# Editing a minibinder against a White bream virus methyltransferase

The starting design is a 63-residue minibinder that lays two helices against a largely helical patch of its target, the mRNA cap 0 methyltransferase domain of White bream virus replicase polyprotein 1ab.

Target: THASVLSAYTASYKTTAIKSIADNAVVLDIGYGKGNDGPRYAVRPLTVTGIDTAARMLAIADQNKPENVTLVKQGFFTHITKTSNTYTHVIAFNSLHYPLASSHPDTLVQRLPTCPANILIPCHHLLEGIQTPTYSVVKDEDMWCVKVTKNEFIESSYNYDVFVKALESKYHVTIGSLLDCVEKPSTRSITPTLWTAMRNFVNNDQEMQRILSGYITFNLTPL

Starting design: MDDDDEFSPAFIELLKMLRKWLIEQAEYYKEIIKSGNATEEDYEQFAFVLQALKEIDELMARR

Backbone model:
């Protein structure tokens, strides 16, 4: 239902963002996950290092890893401290909210490579009151939290406004959301007709618009 | 949804949801046309909706 449309719009942003990376870039992909972006990287003259803390996800990603992708099991802070790479582009799709929940945004942003970047991140306060079978967003002690419905697991959210200010101190920041996406995702099974129908559905569904507006895109270039 | 898995459960769920919504859209435009008040844009949208339903039915038939 809504999850499938969200996934398609996420793929739309990923398509646009990765197409915008300069040829021969040395890319850090923070939160590479199970490798859904591998095919998008494989057709580009890029050198990609994908990092993630989840061993199970990286094991899946390794099964079909493109030749231009190297996988490293590390969190962001460990990686950026230890790496000898000089990155020329950063990709972070649905990943930075985790380290941002446990560190001050200034600390994370100071450690980001000074280069162009594309970040996709949920803004939890904009997603308040959206209920799925698996999660809801609630406020606990002036912080927004994600409550996983099934086991009542609660994850701390991050401070969005402070994160934006931190980014603006280091980058020219262009802010949008998944709702702004117009490019057909590179997904082979999503035809131009299906994409148009999906966009028409979204344009007529207030709840879907609210959900997509809550996933923020940051397109960054150094000051 | 996996970008290249046109038969994944997530993709099939998407097709079913879109199909249901497009059928509702087809009925909406059909009533406007029957009323005699349809604009050129209404006819264009109706034609698009019918084409989209045809493509979904074809994709679902490839299972």
């Amino acid at each position: 239902t809504h999850a499938s449309v969200l996934s398609a719009y996420t793929a739309s942003y990923k398509t646009t963002a990765i197409k915008s990376i300069a040829d021969n870039a040395v890319v850090l992909d923070i939160g590479y996950g199970k490798g859904n972006d591998g095919p998008r990287y494989a057709v580009r003259p890029l050198t990609v290092t994908g990092i993630d803390t989840a061993a199970r996800m990286l094991a899946i990603a390794d099964q079909n890893k493109p030749e231009n992708v190297t996988l490293v099991k590390q969190g962001f802070f460990t990686h950026i401290t230890k790496t000898s790479n000089t990155y020329t582009h950063v990709i972070a799709f649905n990943s930075l909210h985790y380290p941002l929940a446990s560190s001050h945004p200034d600390t994370l942003v100071q450690r980001l490579p000074t280069c162009p970047a594309n970040i996709l991140i949920p803004c939890h306060h904009l997603l308040e009151g959206i209920q799925t079978p698996t999660y809801s967003v609630v406020k606990d002690e002036d912080m927004w939290c994600v409550k996983v419905t099934k086991n009542e697991f609660i994850e701390s959210s991050y401070n969005y406004d402070v994160f934006v200010k931190a980014l603006e101190s280091k980058y020219h920041v262009t802010i949008g959301s998944l709702l702004d996406c117009v490019e057909k995702p590179s997904t082979r099974s999503i035809t131009p007709t299906l994409w148009t129908a999906m966009r028409n559905f979204v344009n007529n569904d207030q709840e879907m618009q609210r959900i997509l507006s809550g996933y923020i895109t940051f397109n960054l270039t150094p000051l | 949804m996996d970008d290249d898995d046109e038969f994944s459960p997530a993709f099939i769920e998407l097709l079913k949801m879109l199909r249901k919504w497009l059928i509702e859209q087809a009925e909406y435009y059909k009533e406007i046309i029957k009323s005699g008040n349809a604009t050129e844009e209404d006819y264009e949208q109706f034609a698009f909706v019918l084409q989209a339903l045809k493509e979904i039915d074809e994709l679902m038939a490839r299972r």

From the binder's first helix, Phe11, Leu14, Leu15, Met17, Leu18, Trp21 and Leu22 cover a nonpolar strip formed by target Leu194, Ala197, Met198 and Phe201. The second helix brings Phe48 against target Thr193, Thr196 and Ala197, while its Glu55 hydrogen-bonds to target Thr191 and Thr193. The binder's N-terminal loop reaches target Ser7 and Ser189.

All structures and outcomes here are computed predictions, and none is measured in an experiment. Each trial is compared with the baseline, the best design so far.

## 1. Glu13Asp

Q: What happens when Glu13Asp shortens an acidic side chain on the first helix?

A: Predicted affinity is higher. The glutamate only grazes target Thr1 and Ser4, whereas the aspartate hydrogen-bonds to both, including the backbone of Thr1. Being one methylene shorter probably places the carboxylate better for these partners, with less flexibility to lose. The edit joins the baseline.

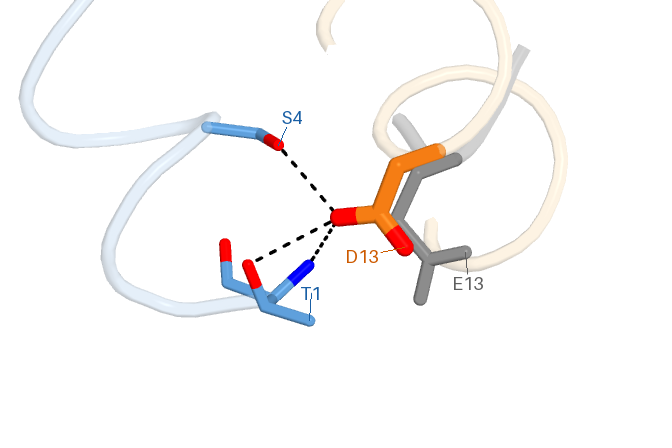
Glu13Asp beside target Thr1 and Ser4, with the old side chain in gray, the new one in orange and target residues in blue. Throughout, dashed lines are the polar contacts of just the one model drawn; the description keeps to bonds found in a majority of the models.

## 2. Asp4Ala, Glu6Leu and Leu59Trp

Q: How does the design fare with Asp4Ala and Glu6Leu in the loop, plus Leu59Trp on the second helix?

A: It underperforms in silico. Binder Asp4 lies against target Thr187 and Arg188 and hydrogen-bonds to the arginine's backbone, and alanine keeps none of this. Binder Leu6 makes fuller contact with target Ser189, but Trp59 finds no lasting partner. Losing the aspartate is a plausible cause, though the trial does not isolate it. The baseline stands.

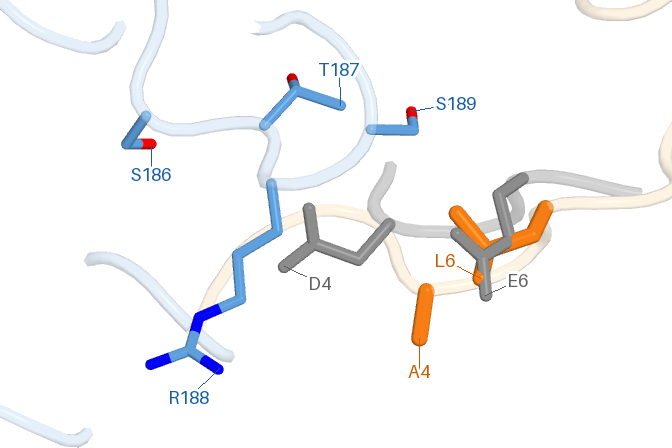
Asp4Ala and Glu6Leu near target Ser186, Thr187, Arg188 and Ser189.

## 3. Asp2Met, Phe48Tyr and Glu55Thr

Q: What follows from combining Asp2Met, Phe48Tyr and Glu55Thr?

A: The set is predicted to impair binding severely, and the binder can no longer be placed reliably. In the baseline, Asp2 forms salt bridges with target Lys14 and Arg40, Phe48 covers target Thr193, Thr196 and Ala197, and Glu55 hydrogen-bonds to that same Thr193. Removing either charge or adding a hydroxyl to the ring could be responsible. None of the edits is kept.

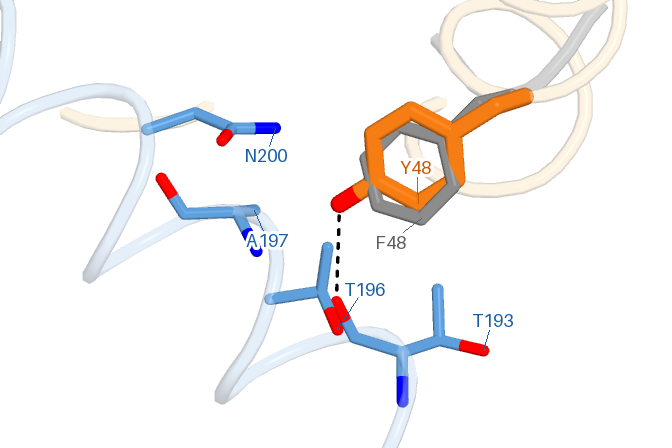
Phe48Tyr with target Thr193, Thr196, Ala197 and Asn200.

## 4. Tyr28Lys

Q: What does Tyr28Lys do by trading a ring for a positive charge?

A: Predicted affinity is essentially unchanged. Neither side chain stays in contact with the target, which probably explains why such different chemistry is tolerated. The baseline keeps its tyrosine.

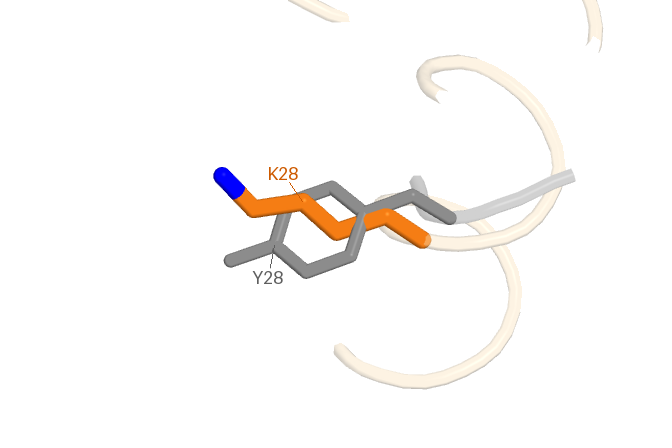
Tyr28Lys, with no target residue near enough to be drawn.

## 5. Phe48Trp

Q: How does the second helix take to the larger ring of Phe48Trp?

A: This variant is expected to be a weaker binder. Tryptophan still meets target Thr196 and Ala197 but loses Thr193, and a new contact between binder Leu18 and target Ala197 does not make up the difference. The bulkier indole seems to fit this surface less well, so phenylalanine stays.

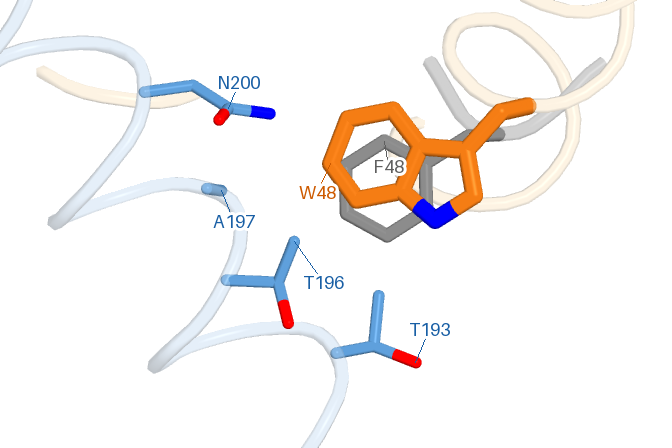
Phe48Trp with target Thr193, Thr196, Ala197 and Asn200.

## 6. Met1Leu

Q: What is the effect of Met1Leu, at the very start of the binder?

A: It is predicted to improve binding. Leucine stays against target Ser4 and Ser7 and keeps the backbone hydrogen bond to Ser7, but gives up contacts with target Ala8, Thr187 and Ile190. Meanwhile, binder Asp2 gains a hydrogen bond to target Thr187. The loop may settle more favorably, though the contacts alone do not clearly explain the gain. Leu1 is carried forward.

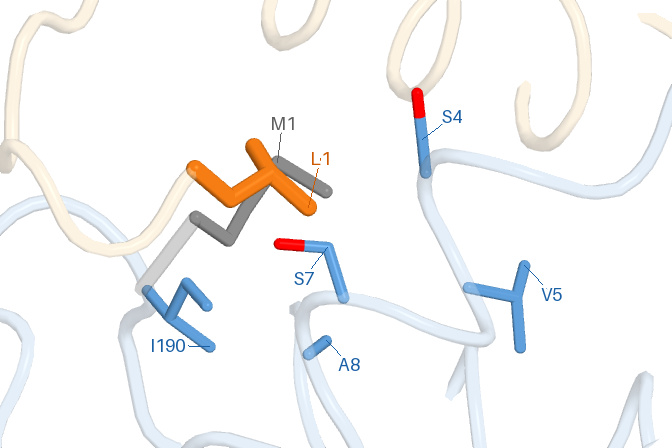
Met1Leu among target Ser4, Val5, Ser7, Ala8 and Ile190.

## 7. Leu14Tyr

Q: What happens when Leu14Tyr puts a phenol ring on the first helix?

A: Predicted affinity is much lower. Leucine sits between target Ser4 and Met198. Tyrosine keeps the methionine contact and hydrogen-bonds to the backbone of target Leu194, but leaves the serine, and the binder's loop contacts rearrange. A new hydrogen bond apparently cannot pay for fitting a larger, more polar group here. Leu14 remains.

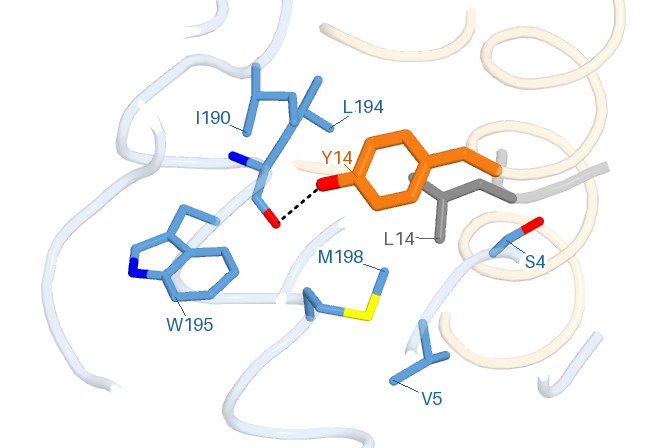
Leu14Tyr amid target Ser4, Val5, Ile190, Leu194, Trp195 and Met198.

## 8. Phe11Glu, Met17Leu and Ile56Ala

Q: Where do Phe11Glu, Met17Leu and Ile56Ala together take the design?

A: It underperforms by a wide margin in silico, and the binder shifts on the target. Binder Glu11 gains a salt bridge with target Arg188, and Leu17 adds target His2 while retaining Phe201. However, target Leu194 loses its contact with binder position 11 and is only brushed by Ala56. Uncovering that nonpolar side chain may be the cost, although no single edit can be blamed. The baseline is unchanged.

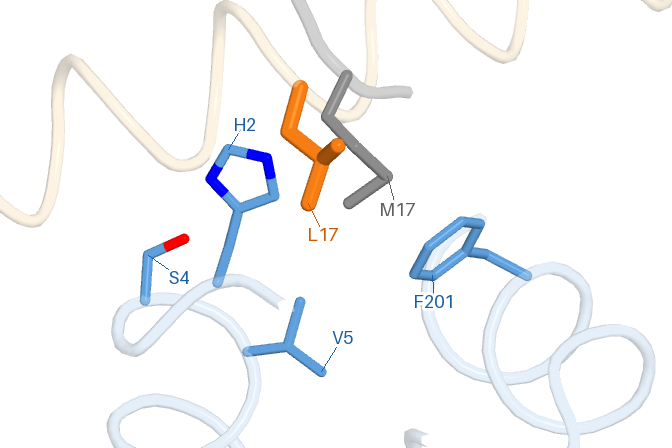
Met17Leu near target His2, Ser4, Val5 and Phe201.

## 9. Trp21Phe, Glu40Gln and Val49Ala

Q: What comes of Trp21Phe on the first helix, with Glu40Gln and Val49Ala on the second?

A: The result is expected to be a stronger binder. Phenylalanine meets target Asn200, Phe201 and Asn204 just as tryptophan does. Binder Leu18 now reaches target Ala197, while Leu1 stops resting against target Ser7. Binder positions 40 and 49 have no persistent target contact before or after. The smaller ring may let the helix seat better, but the other edits could act through the binder's own fold. All three enter the baseline.

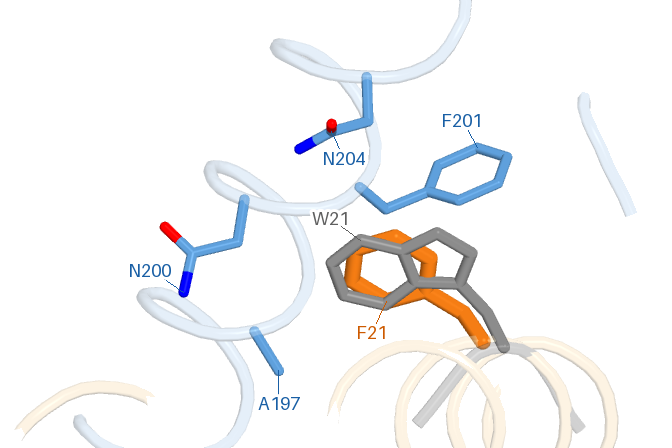
Trp21Phe beside target Ala197, Asn200, Phe201 and Asn204.

## 10. Met17Leu, Leu22Ser and Phe48Leu

Q: How do Met17Leu, Leu22Ser and Phe48Leu perform as a set?

A: They are predicted to impair binding. Binder Leu17 adds contacts with target Thr1 and Val5, but target Ala197 loses cover as Ser22 scarcely reaches it and Leu48 falls short. Binder Asp2 also trades its salt bridge with target Lys14 for one with Lys34. Poorer burial of the alanine is one possible explanation. The set is dropped.

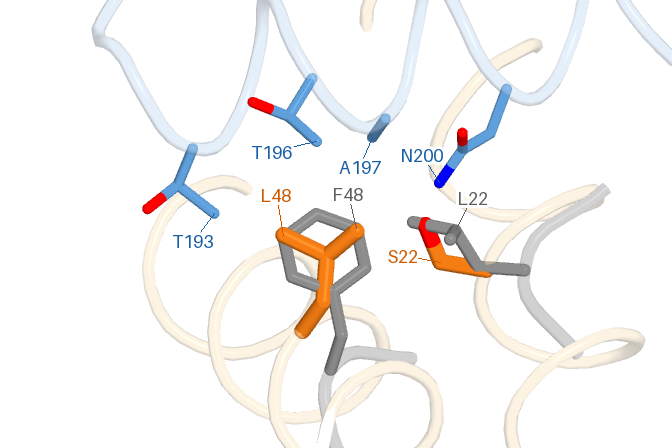
Phe48Leu and Leu22Ser with target Thr193, Thr196, Ala197 and Asn200.

## 11. Phe48Leu

Q: What does Phe48Leu do on its own?

A: Predicted affinity is lower. Leucine retains target Thr196 but loses Thr193 and Ala197. Binder Gln45 and Gln51 pick up contacts, while binder Phe11 and Leu18 part from target Leu194 and Ala197, respectively. Together with the tryptophan result, this suggests that a phenyl ring has the size and shape to span this patch. Phe48 stays.

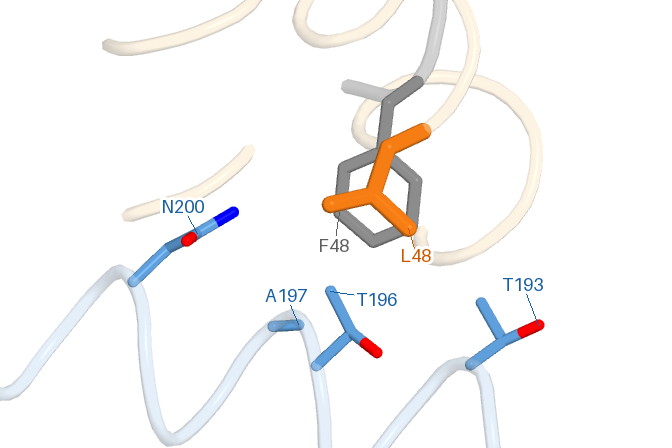
Phe48Leu with target Thr193, Thr196, Ala197 and Asn200.

## 12. Asp13His, Met17Phe and Ile56Leu

Q: What if Asp13His and Met17Phe add rings while Ile56Leu moves a branch point?

A: The combination underperforms the baseline in silico. Both rings lean on target Thr1, but binder Leu56 makes only glancing contact with target Leu194. Binder Ala10 loses its backbone hydrogen bond to target Ser4, and Phe21 loses target Asn204. These losses may outweigh the gains, though the edits cannot be judged separately. None is adopted.

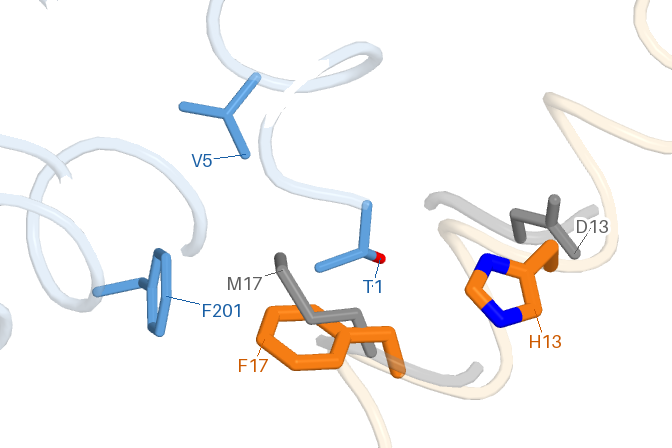
Met17Phe and Asp13His near target Thr1, Val5 and Phe201.

## 13. Leu14Lys

Q: How does the interface respond to the long, charged side chain of Leu14Lys?

A: The variant is expected to be a far weaker binder, and no dependable bound arrangement emerges. Taking leucine's place between target Ser4 and Met198 would probably bury a charge without a partner. Like the tyrosine result, this points to a site suited to a compact, nonpolar residue. Leucine is retained.

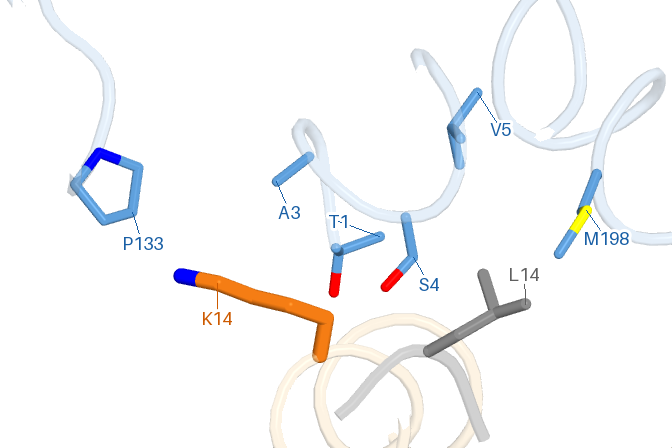
Leu14Lys among target Thr1, Ala3, Ser4, Val5, Pro133 and Met198.

## 14. Phe21Tyr

Q: What difference does the added hydroxyl of Phe21Tyr make?

A: It lowers predicted affinity. Tyrosine stays against target Asn200 and Phe201 and hydrogen-bonds to the Asn200 backbone, while a hydrogen bond replaces the packing against target Asn204. Binder Asp2 also loses target Ala11. The contacts offer no clear explanation, but the new bonds may not repay the cost of stripping water from polar groups. Phe21 stays.

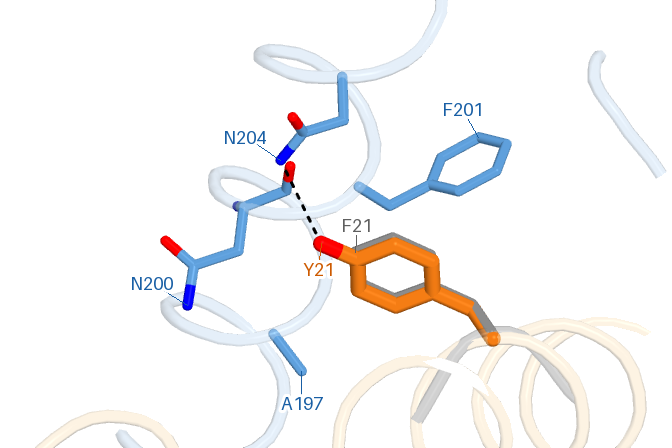
Phe21Tyr beside target Ala197, Asn200, Phe201 and Asn204.

## The final design

The best design comes from trial 9 and carries Met1Leu, Glu13Asp, Trp21Phe, Glu40Gln and Val49Ala. Its predicted affinity is much higher than the starting design's, and its interface is modelled with confidence.

Final design: LDDDDEFSPAFIDLLKMLRKFLIEQAEYYKEIIKSGNATQEDYEQFAFALQALKEIDELMARR

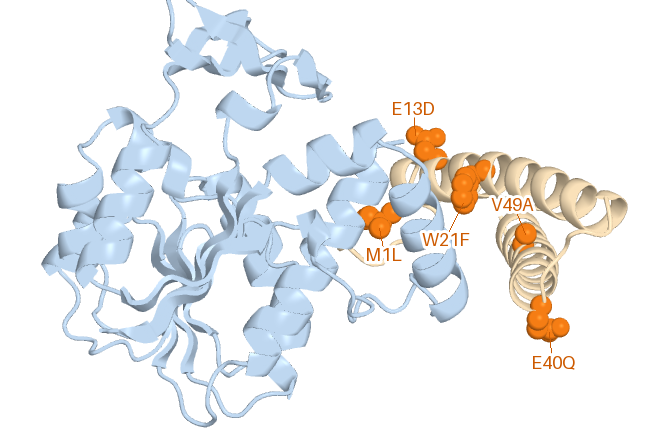
The final complex, with the target in pale blue, the binder in pale orange and the side chains that differ from the start as orange spheres.

## What this target wants

The predictions favor continuous nonpolar cover over target Leu194, Ala197, Met198 and Phe201, supplied by binder Phe11, Leu14, Leu15, Met17, Leu18, Phe21, Leu22, Phe48 and Ile56. Among the residues tried, they prefer leucine at position 14 and phenylalanine at 21 and 48.

Around that core, they favor leucine at binder position 1 and a short acid at 13. Binder Asp2 pairs with target Lys14 and Arg40, Asp4 with target Arg188, and Glu55 with target Thr191 and Thr193. These three acids look worth keeping, though each is replaced only alongside other edits.

The predictions argue against charge or a bulky polar ring at binder position 14, resizing Phe48, and uncovering target Leu194 or Ala197. An extra hydrogen bond or salt bridge is no assurance of higher predicted affinity when it comes at the expense of a snug nonpolar fit.